The target was a DUF3539 family protein from Cyanophyceae, or possibly one domain of it. Its binding site combined a helical surface near the C terminus with neighbouring strands and loops, and the binder was a nanobody.

Target sequence: MSETYLNHPTFGLLSRVCLVDEHRSLFTTLYAQRLFFLIIQSPSGLQFDPITRSDAKMMVENRMRAVKRQGYFDEHDTLQIIYKRTFS

Starting nanobody: QVQLQESGGGLVQPGGSLRLSCTASESISDLVSNGWYRQISGKERELVARISTVSGRTDYSDSVKGRFTITRDNTKNTVYLQMNSLKRGDTAVYYCNARVLIIFAAEDIWGQGTQVTVSS

Computed backbone of the complex, before any changes:
């Protein structure tokens, strides 16, 4: 999916952090308390799965390794700044 | 709003050298990378060189490897492109780029460009 922002019916505006895989993306809340959601895209629509901070941290770490291995160094460097700011 | 100012373009003979400079109007706290792109007349804008502010990694297009060098002076908010052994095919408008992080999205800031003309 390519959306940068999504509206959660309860938690308001979410911002995309990274892809997890072909059908799933990590999003986080922009305001108030920091919550994390796995957004799953299927033919039937979008699913908003709340996940823990630890799981979100691992997903970002996994994405960083994948993009570095694939030579996507701009994405890697962007994620490294996000990772330090969000999980440190 | 951060603005990028290029300088150093001009007319040079084949085999000559130029040094381009690009200075940001203020420090950028979430700067991901700087780059130089060029637009050869009739073609799309293309990457020439890029430098990561996170890792220091540099990347060059094949057409300029070994001839061009990108460097950055963090104390002056300035990125440079040293262009040696210039060829007529290097004639283009050269654009400075800064890739910055806005919240969770990377965005590009562009200079207005500087003309480089390689001609005898």
């Amino acid at each position: 999916m390519s959306e940068t922002y999504l509206n959660h019916p309860t938690f308001g505006l979410l911002s995309r952090v990274c892809l997890v895989d072909e059908h799933r993306s990590l999003f986080t809340t922009l305001y108030a308390q920091r919550l994390f959601f796995l957004i799953i895209q299927s033919p039937s629509g979008l699913q908003f799965d709340p996940i823990t901070r630890s799981d979100a941290k691992m997903m970002v770490e996994n994405r960083m390794r994948a993009v570095k291995r694939q030579g996507y160094f701009d994405e890697h460097d962007t994620l490294q700044i996000i990772y330090k700011r969000t999980f440190s | 709003q951060v603005q990028l100012q290029e300088s150093g373009g001009g007319l040079v003979q084949p085999g000559g050298s130029l040094r381009l400079s690009c200075t940001a109007s203020e420090s950028i706290s979430d700067l991901v990378s700087n780059g130089w792109y060029r637009q050869i007349s009739g073609k799309e804008r293309e990457l020439v060189a890029r430098i990561s502010t996170v890792s220091g990694r540099t990347d060059y297009s094949d057409s300029v490897k070994g001839r061009f060098t990108i460097t950055r002076d963090n104390t002056k908010n300035t990125v440079y492109l040293q262009m040696n052994s210039l060829k007529r095919g290097d004639t283009a408008v050269y654009y400075c780029n800064a890739r910055v992080l806005i919240i969770f999205a990377a965005e590009d800031i562009w200079g207005q460009g500087t003309q480089v003309t390689v001609s005898s």

Residues are numbered sequentially along each chain, not by an antibody scheme. All structures were modelled, and every effect came from comparing predicted interfaces rather than from measurement.

At the start, the nanobody's CDR1 and CDR2 lay against the helical surface, with salt bridges from binder D30 to target R85 and from binder R50 to target D74. CDR3 reached from target I81 and I82 across to the strands. Each round made one edit to the parent, the best design up to that point.

Round 1 tested F104Y in CDR3, where the phenylalanine packed against target S15, V17, T28, L30 and I82. When introduced into this binder, F104Y had no predicted effect on binding, and the parent was kept. Tyrosine preserved the packing and added a hydrogen bond to target T86, which may only have repaid the cost of taking its hydroxyl out of water.

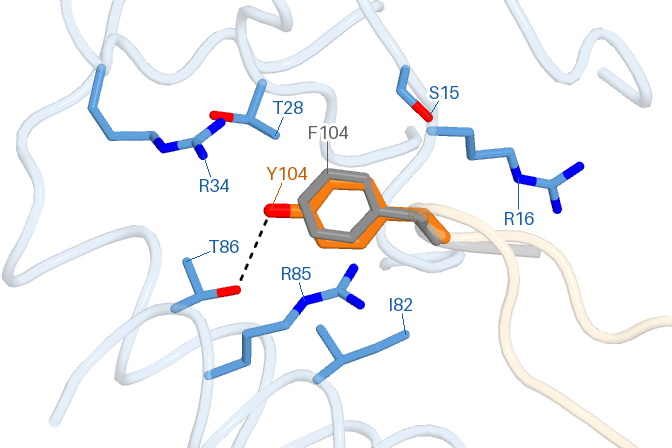
F104Y near target S15, T28, I82 and T86, with the old side chain in gray, the new one in orange and target residues in blue. In every panel, a dashed line is a polar contact in that particular model; the text follows the consensus of the predictions, so the two can differ.

Round 2 introduced S52R in CDR2, replacing a serine hydrogen-bonded to target D77. The variant's modelled grip was looser than before, and it was set aside. Arginine formed salt bridges with target D74 and D77, but packing was lost between binder R50, V54 and F104 and target D74, D77 and L30, respectively. The long side chain probably crowded the interface.

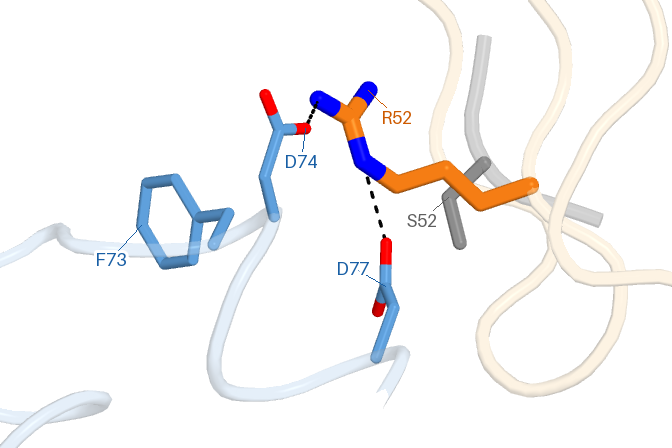
S52R with target F73, D74 and D77.

Round 3 made V54S at a CDR2 valine resting on target D77, Q80 and I81. Swapping in serine gave a weaker predicted binder, so valine stayed. New hydrogen bonds to target D77 and Q80 apparently could not replace the nonpolar packing, and binder R50 and F104 also lost some contact.

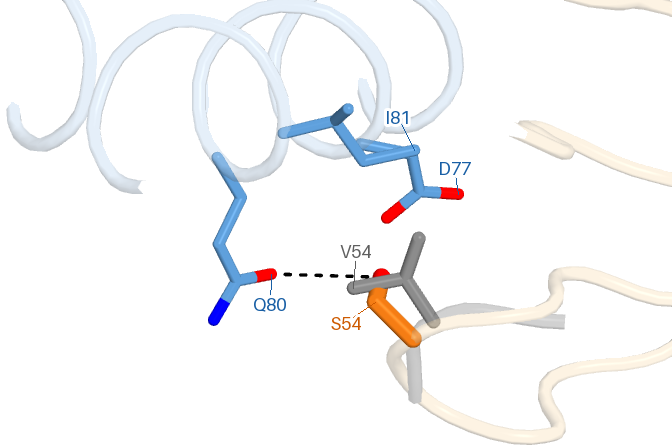
V54S with target D77, Q80 and I81.

Round 4 tested A105Q in CDR3, where alanine had no steady contact with the target. The edit greatly improved predicted binding, and this variant became the parent. Glutamine packed against target T4 and hydrogen-bonded to S15 and the backbone of R16, while binder F104 gained contact with target R34. Its reach and amide group likely anchored CDR3 to the strand.

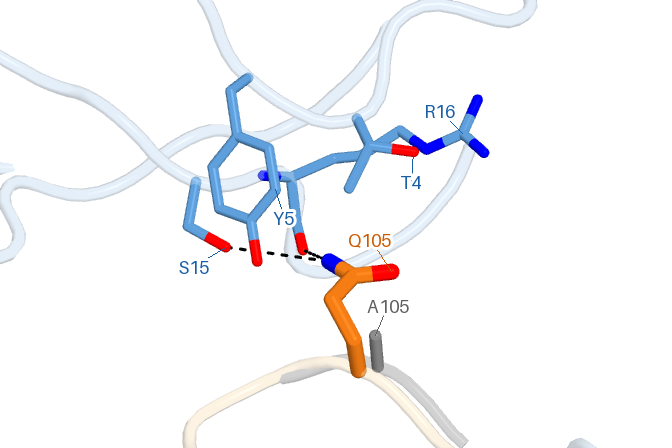
A105Q with target T4, Y5, S15 and R16.

Round 5 tried S52R in the new parent, again replacing the serine bonded to target D77. The computed grip was looser, and the edit was dropped. Arginine formed a salt bridge with D77 and binder I103 gained contact with target Y5, but binder R50, V54 and R57 all lost packing against the helical surface. Bulk again seemed to outweigh a complementary charge.

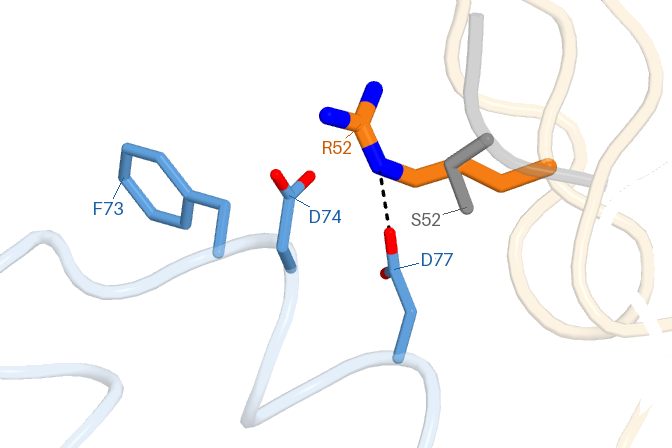
S52R with target F73, D74 and D77.

Round 6 introduced N34M at a CDR1 asparagine with no consistent target contact. The swap left predicted binding about equal, and the parent stood. Methionine did not engage the target either, which probably explained the indifference, although binder R50 lost its packing against target D74.

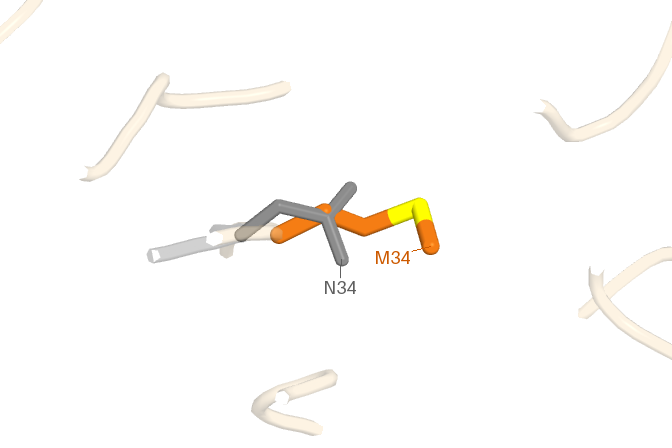
N34M, with no target residue near enough to be drawn.

Round 7 made L101V in CDR3, where leucine lay against target I81 and I82. In this binder, the edit improved predicted binding and was carried forward. Valine touched both isoleucines and also target T78. The shorter, branched side chain may have seated more snugly on this largely hydrophobic patch.

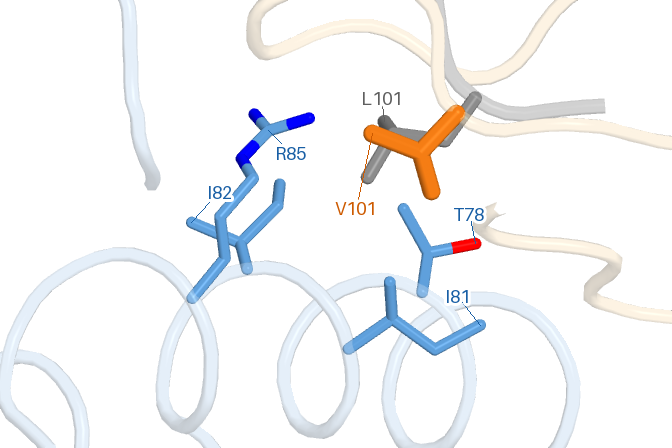
L101V with target T78, I81, I82 and R85.

Round 8 revisited F104Y, with the phenylalanine now contacting target V17, T28, L30, R34 and I82. The modelled grip was no tighter or looser, so phenylalanine remained. Tyrosine packed similarly, adding target S15, and hydrogen-bonded to target R34. The ring seemed to matter more than the hydroxyl or its partner.

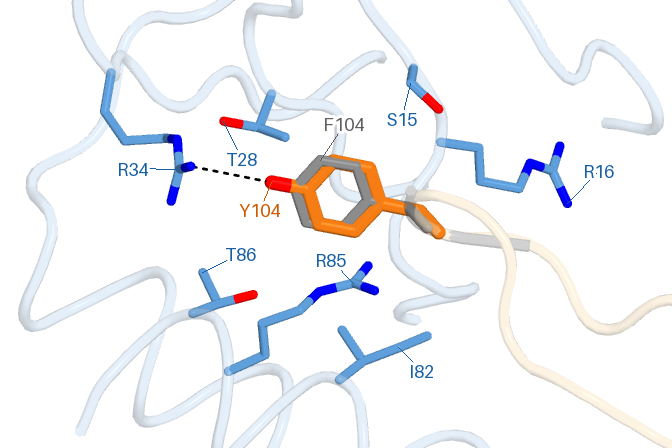
F104Y with target S15, T28, R34 and I82.

Round 9 tested S33T at a CDR1 serine that only grazed target D74. Swapping in threonine gave an equally good predicted binder, and the parent was retained. Threonine remained just as peripheral. Binder R99 lost a salt bridge to target D74 at no evident cost, suggesting that this pairing contributed little.

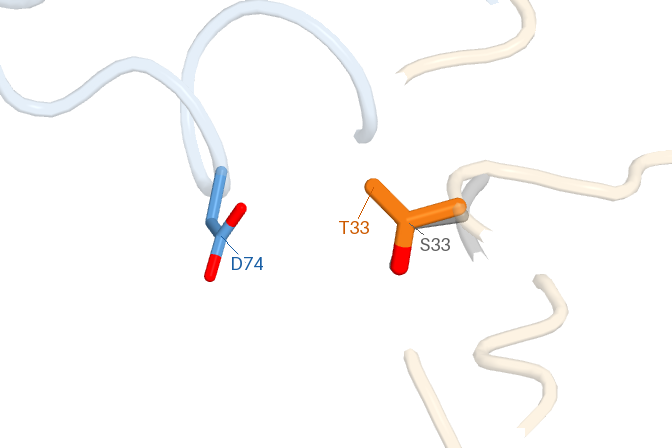
S33T with target D74.

Round 10 introduced F104P, removing the ring that sat among target V17, T28, L30, R34 and I82. The edit severely impaired predicted binding and was discarded. Proline reached only target S15 and T28. Binder I103 lost its backbone hydrogen bond to target R85 and binder V54 left target Q80, and new packing by binder D30 and I103 did not compensate. Proline probably both underfilled the pocket and reshaped the loop.

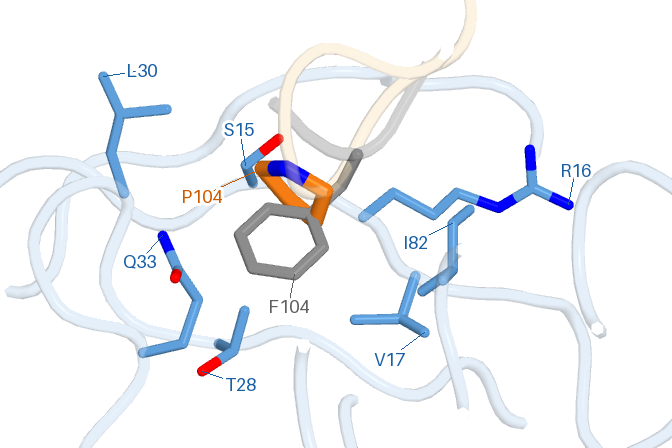
F104P with target S15, V17, T28, L30 and I82.

Round 11 made S52D at the CDR2 serine that hydrogen-bonded to target D77. The variant's computed grip was far looser, and serine was kept. No reliable bound arrangement emerged, so new contacts could not be assigned. Repulsion from target D77 was a plausible cause, and together with the arginine results this pointed to a need for a small, neutral residue.

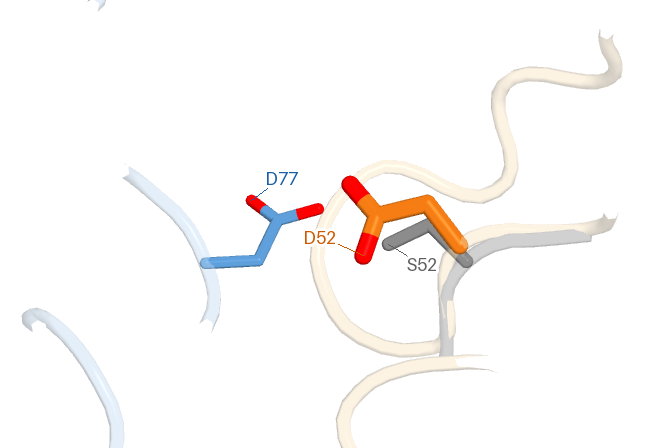
S52D beside target D77, with the variant laid onto the parent's pose.

Round 12 tested R57N in CDR2, where arginine leaned on target F73. The exchange left predicted binding about as strong, and the parent was unchanged. Asparagine made no lasting contact, implying that the packing against F73 was dispensable.

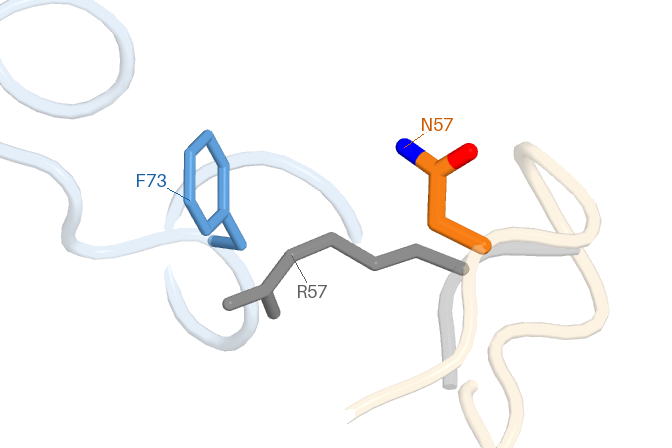
R57N with target F73.

Round 13 introduced S33L at the CDR1 serine on the fringe of target D74. The edit had no appreciable effect on predicted binding and was not adopted. Leucine packed against D74, while binder D59 came close to that same negative charge. These changes may have cancelled, or, as threonine also suggested, the position may have mattered little.

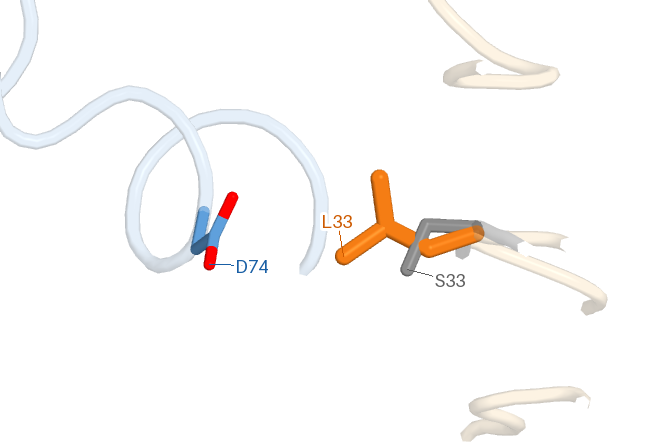
S33L with target D74.

Round 14 made R99L in CDR3, replacing an arginine that formed a salt bridge with target D74. The modelled grip was about the same as before, and arginine stayed. Leucine packed against D74 instead, so a positive charge did not appear necessary here.

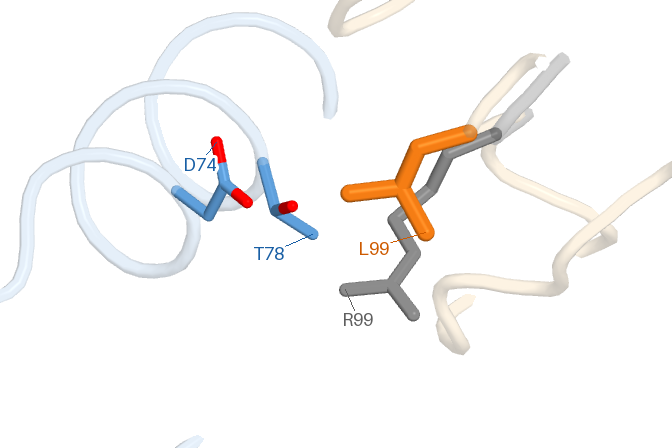
R99L with target D74 and T78.

Round 15 tested I103L in CDR3, where the isoleucine's backbone hydrogen-bonded to target R85. Swapping in leucine gave a stronger predicted binder, which became the parent. The backbone bond persisted, the side chain now packed against target L30, and binder Q105 gained hydrogen bonding to target S15. Leucine's branch, one carbon farther out, probably brought it within reach of the hydrophobic loop residue.

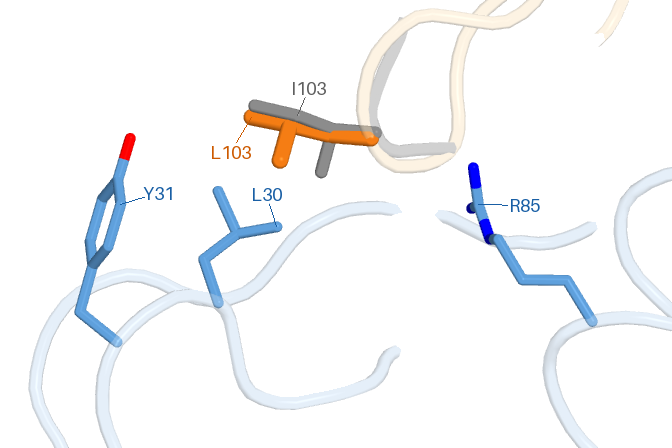
I103L with target L30, Y31 and R85.

Round 16 introduced R99G at the CDR3 arginine, which in this parent only brushed target D74. The edit sharply impaired predicted binding and was rejected. The complex could not be modelled with confidence, and so slight a contact did not explain the loss. Because leucine had been tolerated, a side chain here may have been needed to hold CDR3 in shape.

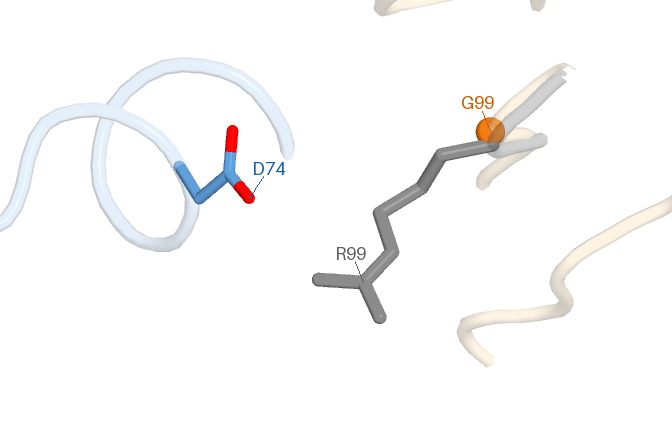
R99G near target D74, with the variant laid onto the parent's pose.

Round 17 made Q105L in CDR3, where glutamine touched target T4 and hydrogen-bonded to S15 and the R16 backbone. The variant's predicted grip was looser, and glutamine was retained. Leucine packed against target T4 and Y5 but formed none of those bonds. As the comparison with alanine had suggested, the amide was probably what suited this polar spot.

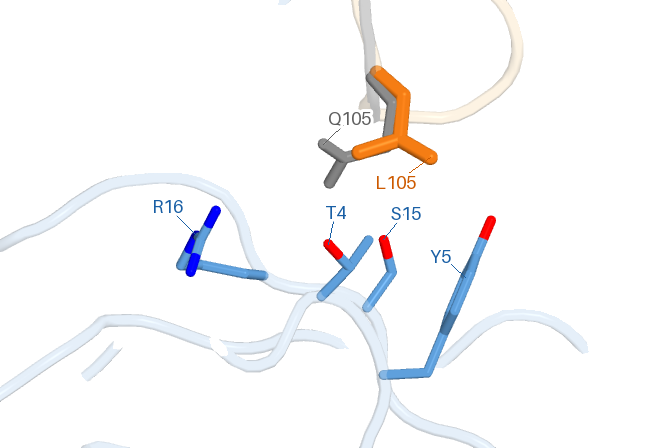
Q105L with target T4, Y5, S15 and R16.

Round 18 tested S55P at a CDR2 serine in marginal contact with target D77. The swap produced a weaker predicted binder and was not kept. Proline made no steady contact, and neighbouring binder V54 lost its packing against target D77, Q80 and I81, although binder R57 gained a salt bridge to D77. Proline's constrained backbone likely pulled the valine away.

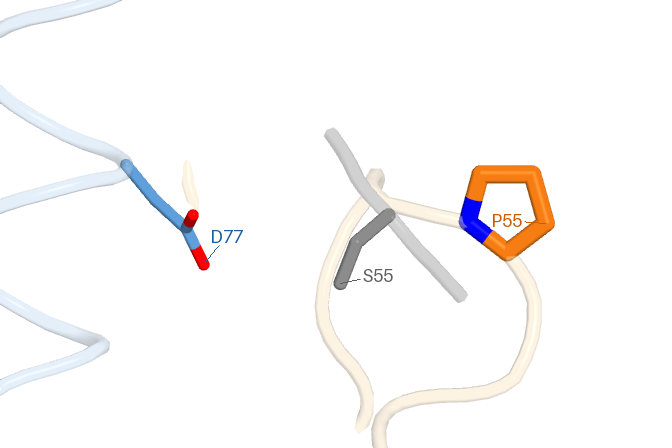
S55P with target D77.

Round 19 introduced D30Y in CDR1, where aspartate touched target I81 and formed a salt bridge with R85. The edit made no clear difference to predicted binding, so the parent remained. Tyrosine packed against both residues, apparently making up for the lost charge pair.

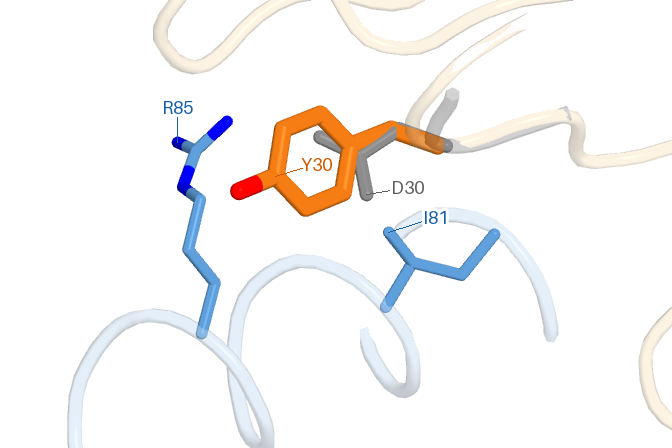
D30Y with target I81 and R85.

The best design overall was the variant from round 15, carrying A105Q, L101V and I103L, all in CDR3. Its interface was modelled with confidence, and its predicted binding was far better than that of the starting nanobody.

Final nanobody: QVQLQESGGGLVQPGGSLRLSCTASESISDLVSNGWYRQISGKERELVARISTVSGRTDYSDSVKGRFTITRDNTKNTVYLQMNSLKRGDTAVYYCNARVVILFQAEDIWGQGTQVTVSS

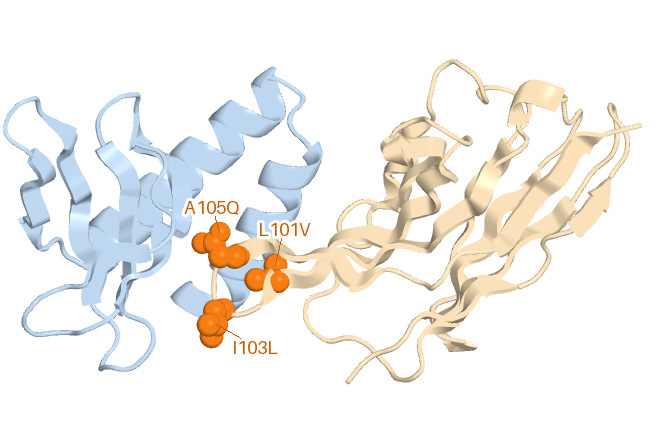
The final complex, with the target in pale blue, the binder in pale orange and the side chains changed from the start as orange spheres.

The predictions favored a CDR3 that bridged the target's helical surface and strands. This called for an aromatic ring at binder position 104, in the pocket around target V17, T28, L30 and I82, and for glutamine at 105 to hydrogen-bond with target S15 and the R16 backbone. Hydrophobic shape also counted: valine at binder position 101 suited target T78, I81 and I82, while leucine at 103 reached target L30 and kept the backbone bond to R85. In CDR2, the models preferred a small, neutral serine at 52 facing target D77 and a nonpolar valine at 54 against target Q80 and I81. Binder V32 and R50 also contacted the helical surface but were never varied, whereas positions 30, 33, 34 and 57 tolerated the edits tried.

The predictions disfavored bulk or negative charge at binder position 52, serine at 54, proline at 55 or 104, glycine at 99 and loss of the amide at 105. Extra salt bridges or hydrogen bonds were not enough in themselves, and did not pay when they came at the expense of existing packing.